The target was an Xcc1710-like domain-containing protein from Burkholderiales.

Target sequence: MKLQPDFSPDTQMVSAYGPGYVEVNGVRHTSACVFAPQQAPKPWGAEHVGALLPAHIDALLLDPLPEVVLIGTGREQHLLPAALMRQLISRRIGWEVMDTAAACRTYNILAGEGRHVLAALMIE

Starting nanobody, numbered sequentially along the chain: QLQLVESGGGLVQAGGSMRLSCAASRNIDLFQTGWHRQAPGKQRELVAKILGDRIAHADSVKGRFTISRDNTKNTVYLQMNSLKVEDTAVYYCAAMDLDDIETYWGQGTQVTVSS

Computed backbone of the complex, before any changes:
């Protein structure tokens, strides 16, 4: 049986987004961040696609591990090298890459269904 | 685009009960809906929220307040039991559209609990 995140007042949901920001549970973030339904946003450090390193992907391996990682690449969708995703592949973690606005909407749908989703967003 | 109308507030004695209603102008099945409150001089705080079958209540009201929703009436309720003076606040209905990530607010309804 798969464990699902508890639904609580602190369950993290995207509450707004726009140019240069994403708001999670009413709190605005203007730098790249990582969050999950049970994990409040924290700095990610990967501010744009060109700065993405394997260490940034390693940072997404939270406890508990996500079922799926949504990577928001900023204003536009950018391709990411498959080699960077090796750590996710080896742990059977799904991932999807999209622009950050799409990642916010997809995150809310999956989190709302009780899925163990993690968002890693570049904010532009 | 979405209108929310609260009703049911007013004056109540401590230990009493009250039911708030929030009528939505259209279907809210895919919205996260809930109640927030703001006491004088304090920040607005979440009281309870509901998304589909999933319900959460703030610790301060757990066991006393119950959120529910009737999708056939596009209405969200807050049943408030065992009311305390510290529950005195303006109560706001909120609905967040998960697809567009936009939050709509009602105008609020005053709840005053007297000792």
């Amino acid at each position: 049986m798969k464990l699902q995140p508890d639904f609580s007042p602190d369950t993290q949901m995207v509450s707004a987004y726009g140019p240069g920001y994403v708001e999670v549970n009413g709190v605005r973030h203007t730098s790249a961040c990582v969050f999950a339904p049970q994990q409040a946003p924290k700095p990610w450090g990967a501010e744009h696609v060109g700065a993405l390193l394997p260490a940034h992907i390693d940072a997404l391996l939270l406890d508990p591990l996500p079922e799926v990682v949504l990577i928001g690449t900023g204003r536009e969708q950018h391709l990411l090298p498959a080699a960077l995703m090796r750590q996710l592949i080896s742990r059977r973690i799904g991932w999807e890459v999209m622009d950050t606005a799409a990642a916010c909407r997809t995150y809310n749908i999956l989190a709302g269904e009780g899925r163990h989703v993690l968002a890693a967003l570049m904010i532009e | 685009q979405l209108q929310l109308v609260e009703s049911g507030g007013g004056l109540v004695q401590a230990g009493g009960s009250m039911r708030l209603s929030c009528a939505a102008s259209r279907n809210i099945d895919l919205f996260q809906t809930g109640w927030h409150r703001q006491a004088p001089g304090k920040q607005r705080e979440l009281v309870a929220k509901i998304l589909g079958d999933r319900i959460a209540h703030a610790d301060s009201v757990k066991g006393r307040f119950t959120i529910s929703r009737d999708n056939t009436k596009n209405t969200v309720y807050l049943q408030m039991n065992s009311l305390k003076v510290e529950d005195t606040a303006v109560y706001y209905c909120a609905a967040m559209d998960l697809d567009d990530i936009e939050t709509y607010w009602g105008q609020g309804t005053q709840v005053t609990v007297s000792s």

All structures and binding outcomes described here came from computational prediction, and none was measured.

## Candidate 1: positions 33 and 55

The double mutation p.Thr33Val/p.Ile55Ala was predicted to boost binding over the starting nanobody. Position 33, in CDR1, had no lasting contact with the target as either threonine or valine, and position 55, in CDR2, only grazed the target's Phe7 before and after. Elsewhere, the binder's Lys49 gained a hydrogen bond to the backbone of target Pro9.

The benefit may therefore have come from a small adjustment in how the nanobody sat, though neither mutation could be credited alone. Both were carried forward in the template, the best design so far, on which the next candidate was built.

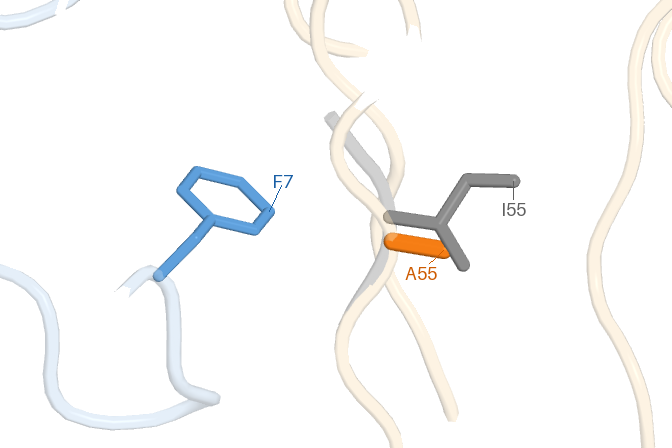
The p.Ile55Ala mutation beside target Phe7, with the old side chain in gray, the new one in orange and the target in blue. The close-ups each come from a single predicted structure, whose polar contacts are dashed; the text counts only contacts that most of the models share.

## Candidate 2: position 56

With p.Ala56Leu, the nanobody was predicted to bind far more weakly than the template. This CDR2 alanine had nestled against the target's Phe7, Ser8 and Pro9, whereas the leucine variant could not be placed reliably. Alanine's methyl group lets a target loop come very close, and there was probably no room for a longer, branched side chain. Ala56 stayed.

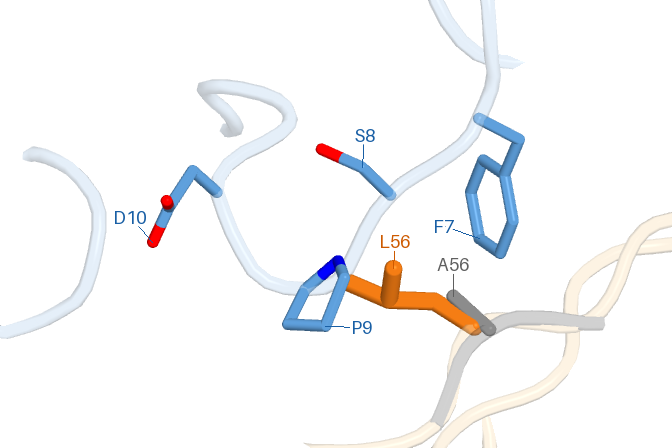
The p.Ala56Leu variant laid onto the template's pose, with target Phe7, Ser8, Pro9 and Asp10.

## Candidate 3: position 32

The CDR1 mutation p.Gln32Arg was predicted to destabilize the complex severely and was dropped. Glutamine had only brushed the target's Phe7 and Met13, yet with arginine no convincing binding mode emerged. Such light contacts did not explain so large a loss, although a long, charged side chain may have been hard to accommodate beside these hydrophobic residues.

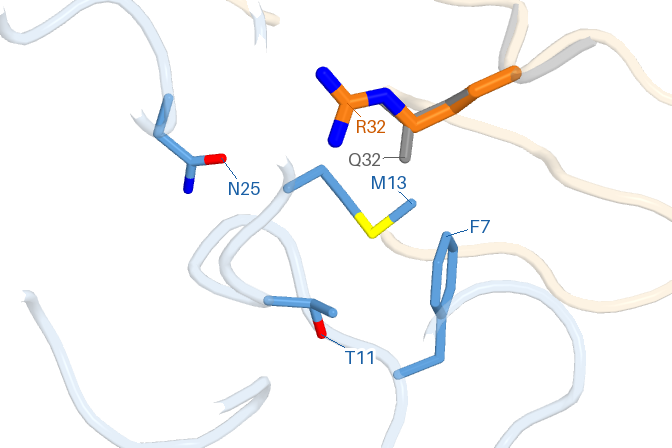
The p.Gln32Arg variant overlaid on the template's pose, near target Phe7, Thr11, Met13 and Asn25.

## Candidate 4: position 99

In CDR3, p.Asp99Ala was predicted to be advantageous, and it joined the template. Aspartate had made glancing contact with the target's Arg105 and Ile109, and alanine kept only the touch on Arg105. No new contact accounted for the gain. A carboxylate is costly to pull out of water, so one possibility is that the aspartate had paid that price without forming a steady salt bridge in return.

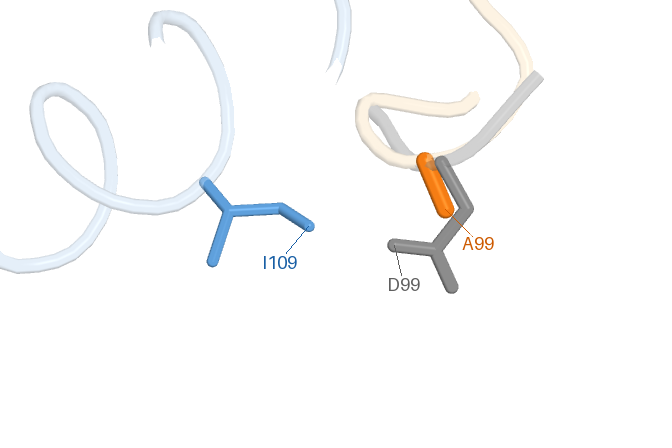
The p.Asp99Ala mutation next to target Ile109.

## Candidate 5: position 51

The mutation p.Leu51Tyr was predicted to diminish binding sharply. In the template, this CDR2 leucine rested against the target's Phe7 and Gly112, while with tyrosine the arrangement of the complex became uncertain. Glycine has no side chain, so a partner approaches its backbone closely, which may have left little space for a rigid ring with a polar tip. The template kept leucine.

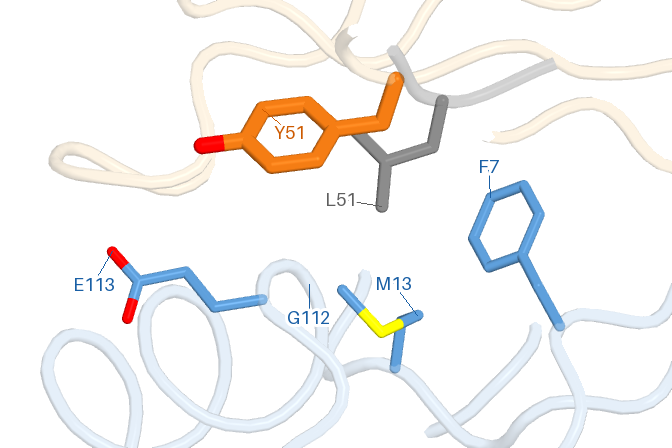
The p.Leu51Tyr mutation among target Phe7, Met13, Gly112 and Glu113.

## Candidate 6: positions 54 and 98

The pair p.Arg54Leu/p.Leu98Val was predicted to be highly damaging and was not kept. The binder's Arg54, in CDR2, had lain against target Phe7 and hydrogen-bonded to the backbone of Gly112, while Leu98, in CDR3, had leaned on target Met13. The variant had no dependable placement. A leucine side chain cannot donate arginine's hydrogen bond, and valine has less reach than leucine, so either mutation or both could have been responsible.

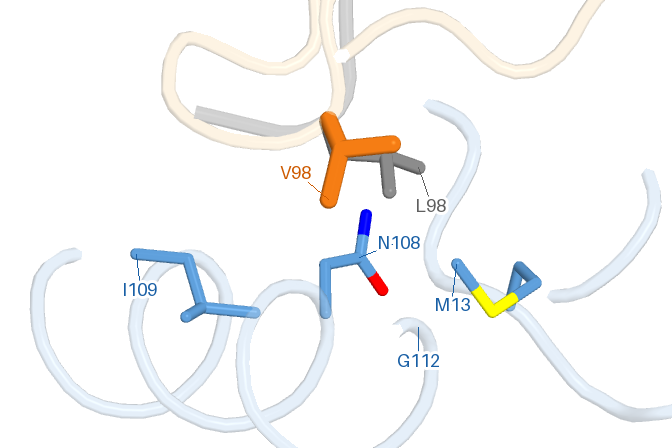
The p.Leu98Val mutation with target Met13, Asn108, Ile109 and Gly112.

## Candidate 7: position 98

A nanobody carrying p.Leu98Asp was predicted to bind much more weakly, so the template stood. Leucine had offered a hydrophobic surface to the target's Met13, and no clear interface was modelled with aspartate. The two side chains branch at the same point but differ greatly in polarity, which suggested that this spot needed nonpolar packing and was a poor place to bury a charge.

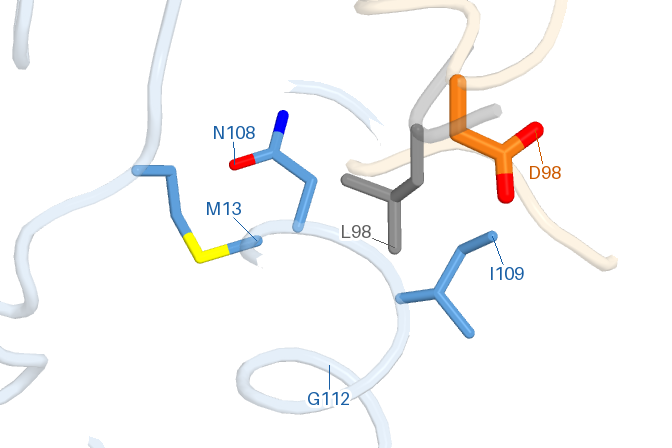
The p.Leu98Asp variant set onto the template's pose, with target Met13, Asn108, Ile109 and Gly112.

## Candidate 8: position 51

Introducing p.Leu51Pro was predicted to destabilize the complex greatly. Leucine's contacts with target Phe7 and Gly112 gave way to an ill-defined binding mode. Proline has a short reach, restricts the backbone and lacks an amide hydrogen, so it may have disturbed the shape of CDR2 as well as its packing. Together with the tyrosine result, this pointed to a close fit around Leu51, which was retained.

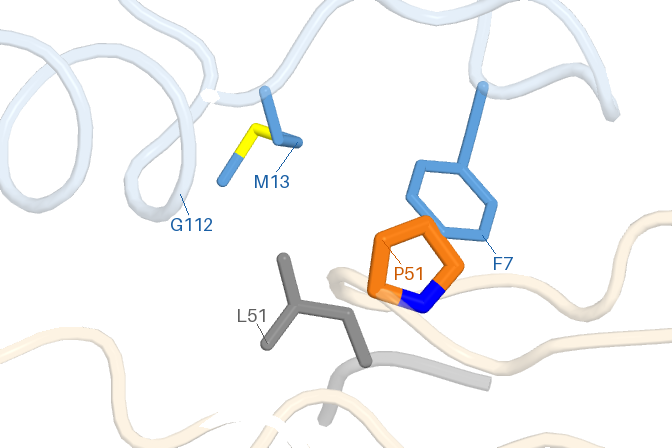
The p.Leu51Pro variant superimposed on the template's pose, beside target Phe7, Met13 and Gly112.

## Candidate 9: position 100

The CDR3 mutation p.Asp100Glu was predicted to stabilize the complex and became part of the template. Neither aspartate nor glutamate engaged the target consistently, but their neighbors in the binder changed partners. Met96 picked up target Met13, while Leu98 let go of that residue and formed a hydrogen bond from its own backbone to target Asn108. Since the charge was unchanged, the extra methylene group may have acted by letting the loop settle differently.

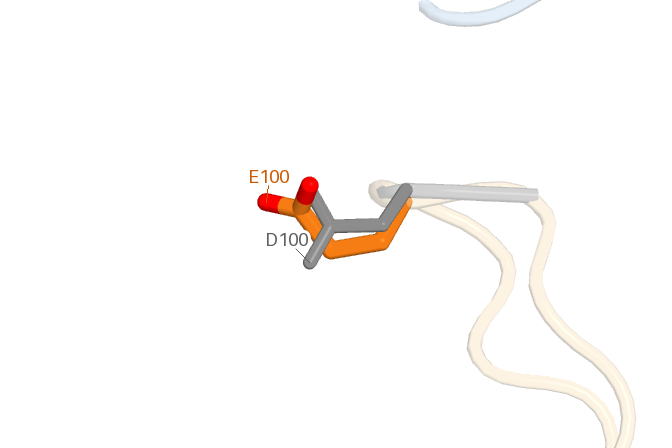
The p.Asp100Glu mutation, with no target residue near enough to be drawn.

## Candidate 10: position 49

In CDR2, p.Lys49Ile was predicted to diminish binding drastically and was set aside. Lysine had pressed against the target's Phe7 and Pro9 and made hydrogen bonds to the backbone of Ser8, Pro9 and Thr11. The isoleucine variant gave no trustworthy complex. Isoleucine offers hydrocarbon surface but has neither lysine's length nor its amino group, so it probably could not hold this target loop in the same way.

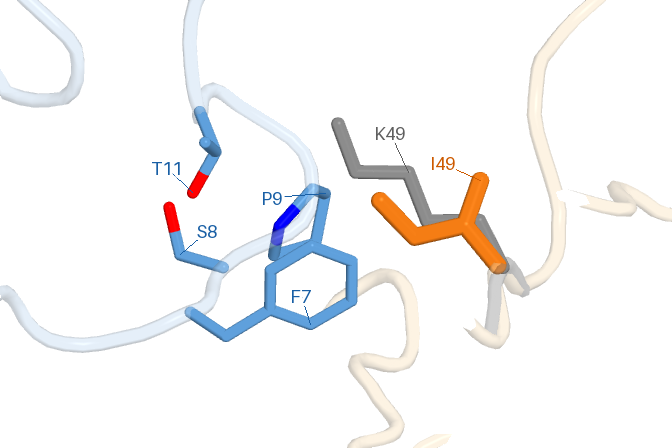
The p.Lys49Ile variant laid onto the template's pose, along target Phe7, Ser8, Pro9 and Thr11.

## Candidate 11: position 55

The mutation p.Ala55Thr was predicted to be tolerated, leaving binding about the same. Threonine, like alanine, only skimmed the target's Phe7. This CDR2 side chain seemed to lie at the margin of the interface, where an added hydroxyl and methyl group had little to gain or disturb. Alanine remained in the template.

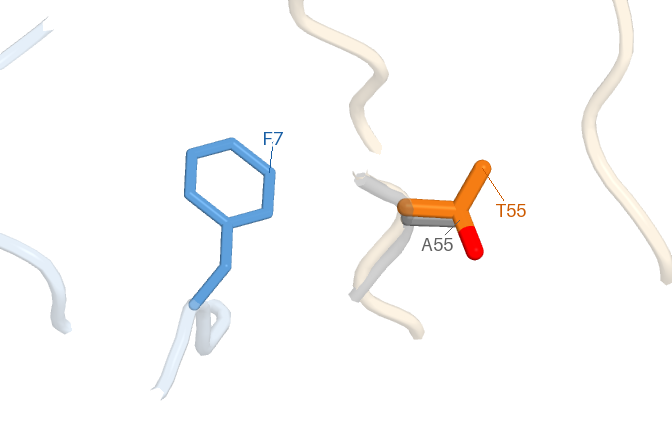
The p.Ala55Thr mutation beside target Phe7.

## Candidate 12: positions 32 and 98

With p.Gln32Tyr/p.Leu98Gln, the nanobody was predicted to bind far more weakly, and neither mutation was adopted. The binder's Gln32 had lightly touched target Phe7 and Met13, while Leu98 had sat against target Asn108 and hydrogen-bonded to it through its own backbone. The variant's position on the target was unresolved. Added bulk at 32 and added polarity at 98 were both plausible causes, and this candidate could not separate them.

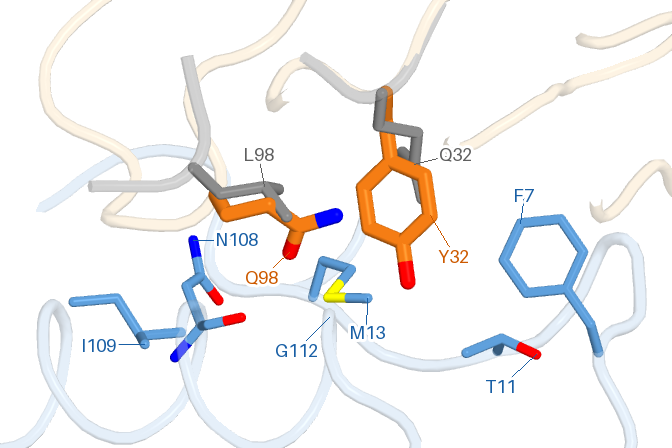
The p.Gln32Tyr/p.Leu98Gln variant overlaid on the template's pose, with target residues including Phe7, Met13 and Asn108.

## Candidate 13: position 96

With p.Met96Leu, the nanobody was predicted to bind more tightly, and this became the template. The CDR3 methionine had contacted the target's Met13 and Ser15. Leucine kept only Ser15, but the binder's Leu98 regained target Met13 while holding on to Asn108. The shorter, less flexible side chain at 96 may have fitted its own spot while leaving room for its neighbor to pack more fully.

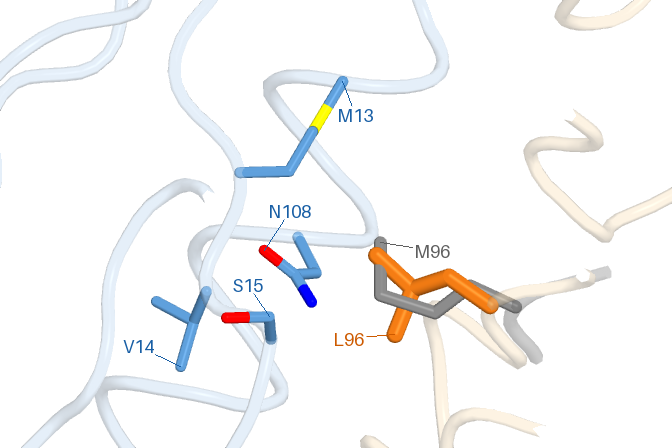
The p.Met96Leu mutation with target Met13, Val14, Ser15 and Asn108.

## Candidate 14: positions 96 and 98

The combination p.Leu96His/p.Leu98Gln was predicted to be severely damaging. In the template, Leu96 met the target's Ser15, and Leu98 spanned its Met13 and Asn108. With both replaced, no credible binding mode remained. Making this part of CDR3 more polar probably spoiled its packing, although the share due to each mutation was unknown. Both leucines stayed.

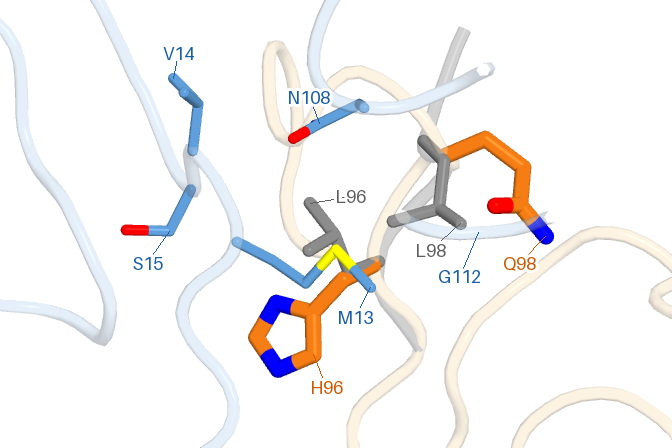
The p.Leu96His/p.Leu98Gln variant set onto the template's pose, with target Met13, Val14, Ser15, Asn108 and Gly112.

## Candidate 15: position 96

The mutation p.Leu96Phe was predicted to destabilize the complex heavily and was discarded. Leucine had fitted against Ser15, on a strand of the target, whereas the phenylalanine variant could not be positioned with any certainty. Both side chains are hydrophobic, so the likelier problem was the size and flat shape of the ring.

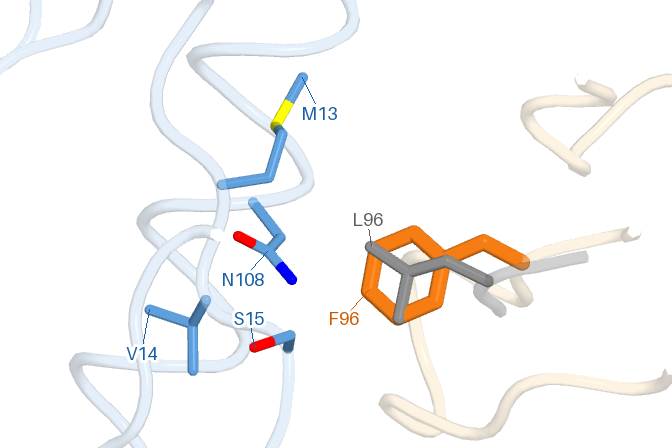
The p.Leu96Phe mutation near target Met13, Val14, Ser15 and Asn108.

## Candidate 16: position 98

On its own, p.Leu98Gln was predicted to diminish binding steeply, leaving the template unchanged. Leucine's packing with target Met13 and Asn108 was replaced by an unreliable interface. Glutamine could in principle make the same backbone hydrogen bond, so its polar side chain was the probable cause. This mutation could have sufficed for the losses in candidates 12 and 14, which therefore said little about tyrosine at 32 or histidine at 96.

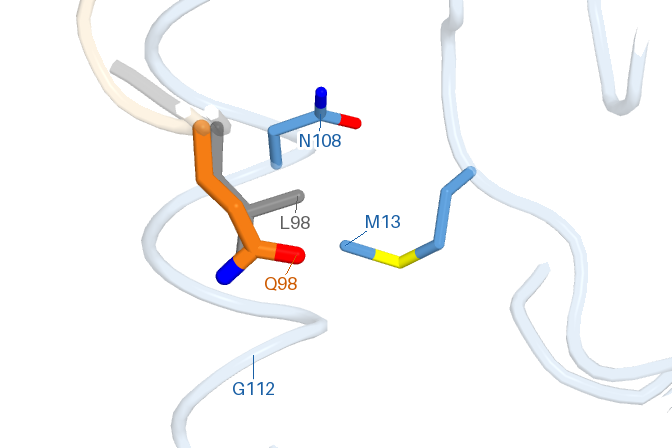
The p.Leu98Gln mutation with target Met13, Asn108 and Gly112.

## Candidate 17: position 96

A nanobody bearing p.Leu96Trp was predicted to bind much more weakly, and leucine was kept. Where leucine had tucked against the target's Ser15, tryptophan yielded no well-defined complex. As with phenylalanine, the result suggested a space that could take an aliphatic chain such as methionine or leucine but was too tight for an aromatic ring.

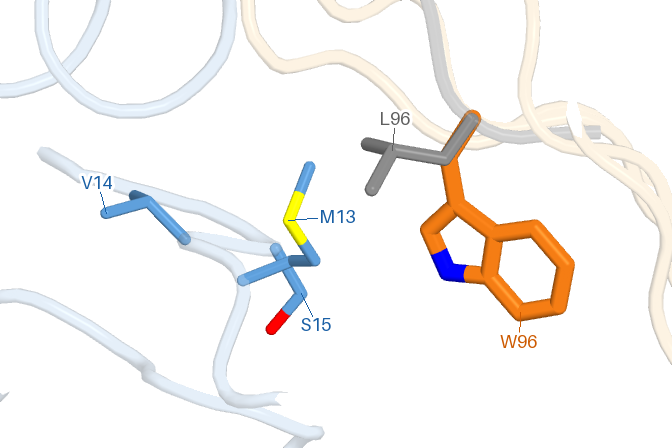
The p.Leu96Trp mutation beside target Met13, Val14 and Ser15.

## Candidate 18: positions 54 and 103

The double mutation p.Arg54Pro/p.Thr103Asn was predicted to be very damaging and was not carried forward. The binder's Arg54 had contacted target Phe7 and hydrogen-bonded to the Gly112 backbone, while Thr103, in CDR3, had just reached target Ser15. No reliable arrangement was found for the variant. Proline would remove that hydrogen bond and constrain CDR2, making it a reasonable suspect, but neither mutation was tested alone.

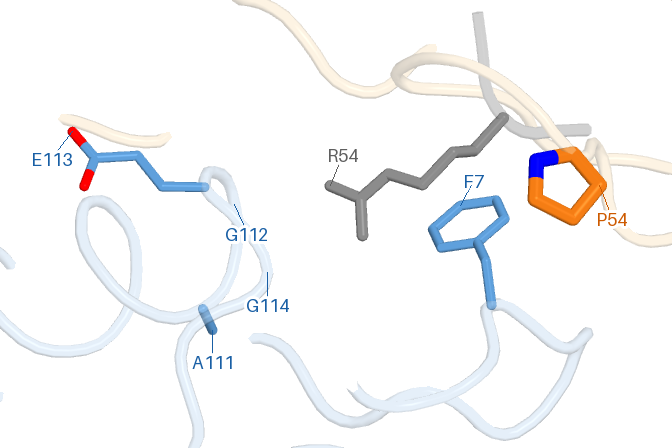
The p.Arg54Pro mutation laid onto the template's pose, with target Phe7, Ala111, Gly112, Glu113 and Gly114.

## The resulting design

The best design overall was candidate 13, which carried p.Thr33Val/p.Ile55Ala/p.Met96Leu/p.Asp99Ala/p.Asp100Glu. It was predicted to bind far more tightly than the starting nanobody, and its interface was modelled with confidence.

Final sequence: QLQLVESGGGLVQAGGSMRLSCAASRNIDLFQVGWHRQAPGKQRELVAKILGDRAAHADSVKGRFTISRDNTKNTVYLQMNSLKVEDTAVYYCAALDLAEIETYWGQGTQVTVSS

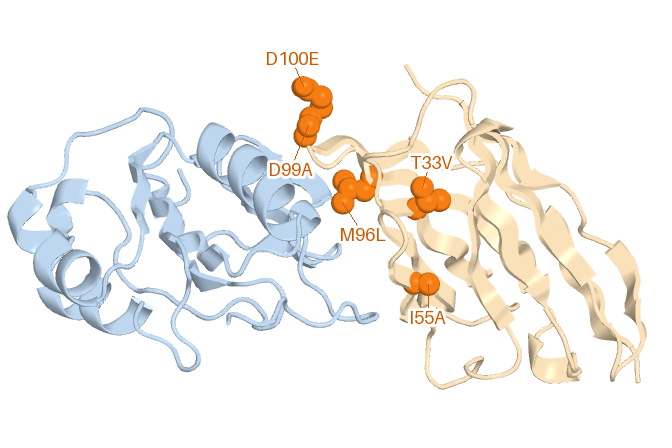
The whole final complex, with the target in pale blue, the binder in pale orange and the side chains that differ from the start as orange spheres.

## What this target wants from a binder

The predictions favored a close grip on the target loop running from Phe7 to Thr11. The binder's Lys49 supplied a long side chain that both packed against the loop and donated hydrogen bonds to its backbone. Ala56 provided a small surface for close approach, and the framework residue Leu46, which was never varied, met target Pro9. The binder's Leu51 and Arg54 each bridged target Phe7 and Gly112. Leucine was preferred to tyrosine or proline at 51, and a hydrogen bond donor looked useful at 54, though arginine was only replaced in double mutations.

In CDR3, the predictions favored medium-sized aliphatic side chains: Leu96 against target Ser15, and Leu98 against target Met13 and Asn108. The binder's Ile101, also never varied, lay across the target's Val14 to Tyr17 and its helical residues Cys104 and Arg105.

The changes to avoid, according to the models, were leucine's bulk at binder position 56, arginine at 32, isoleucine in place of the donor at 49, large aromatic rings at 51 or 96, proline at 51, and polar or charged side chains at 98. Apart from the exchange of methionine for leucine at 96, the predicted gains came from positions with little or no direct contact, such as Ala99 and Glu100. That pattern favored preserving the chemistry of the main contacts and tuning the residues around them.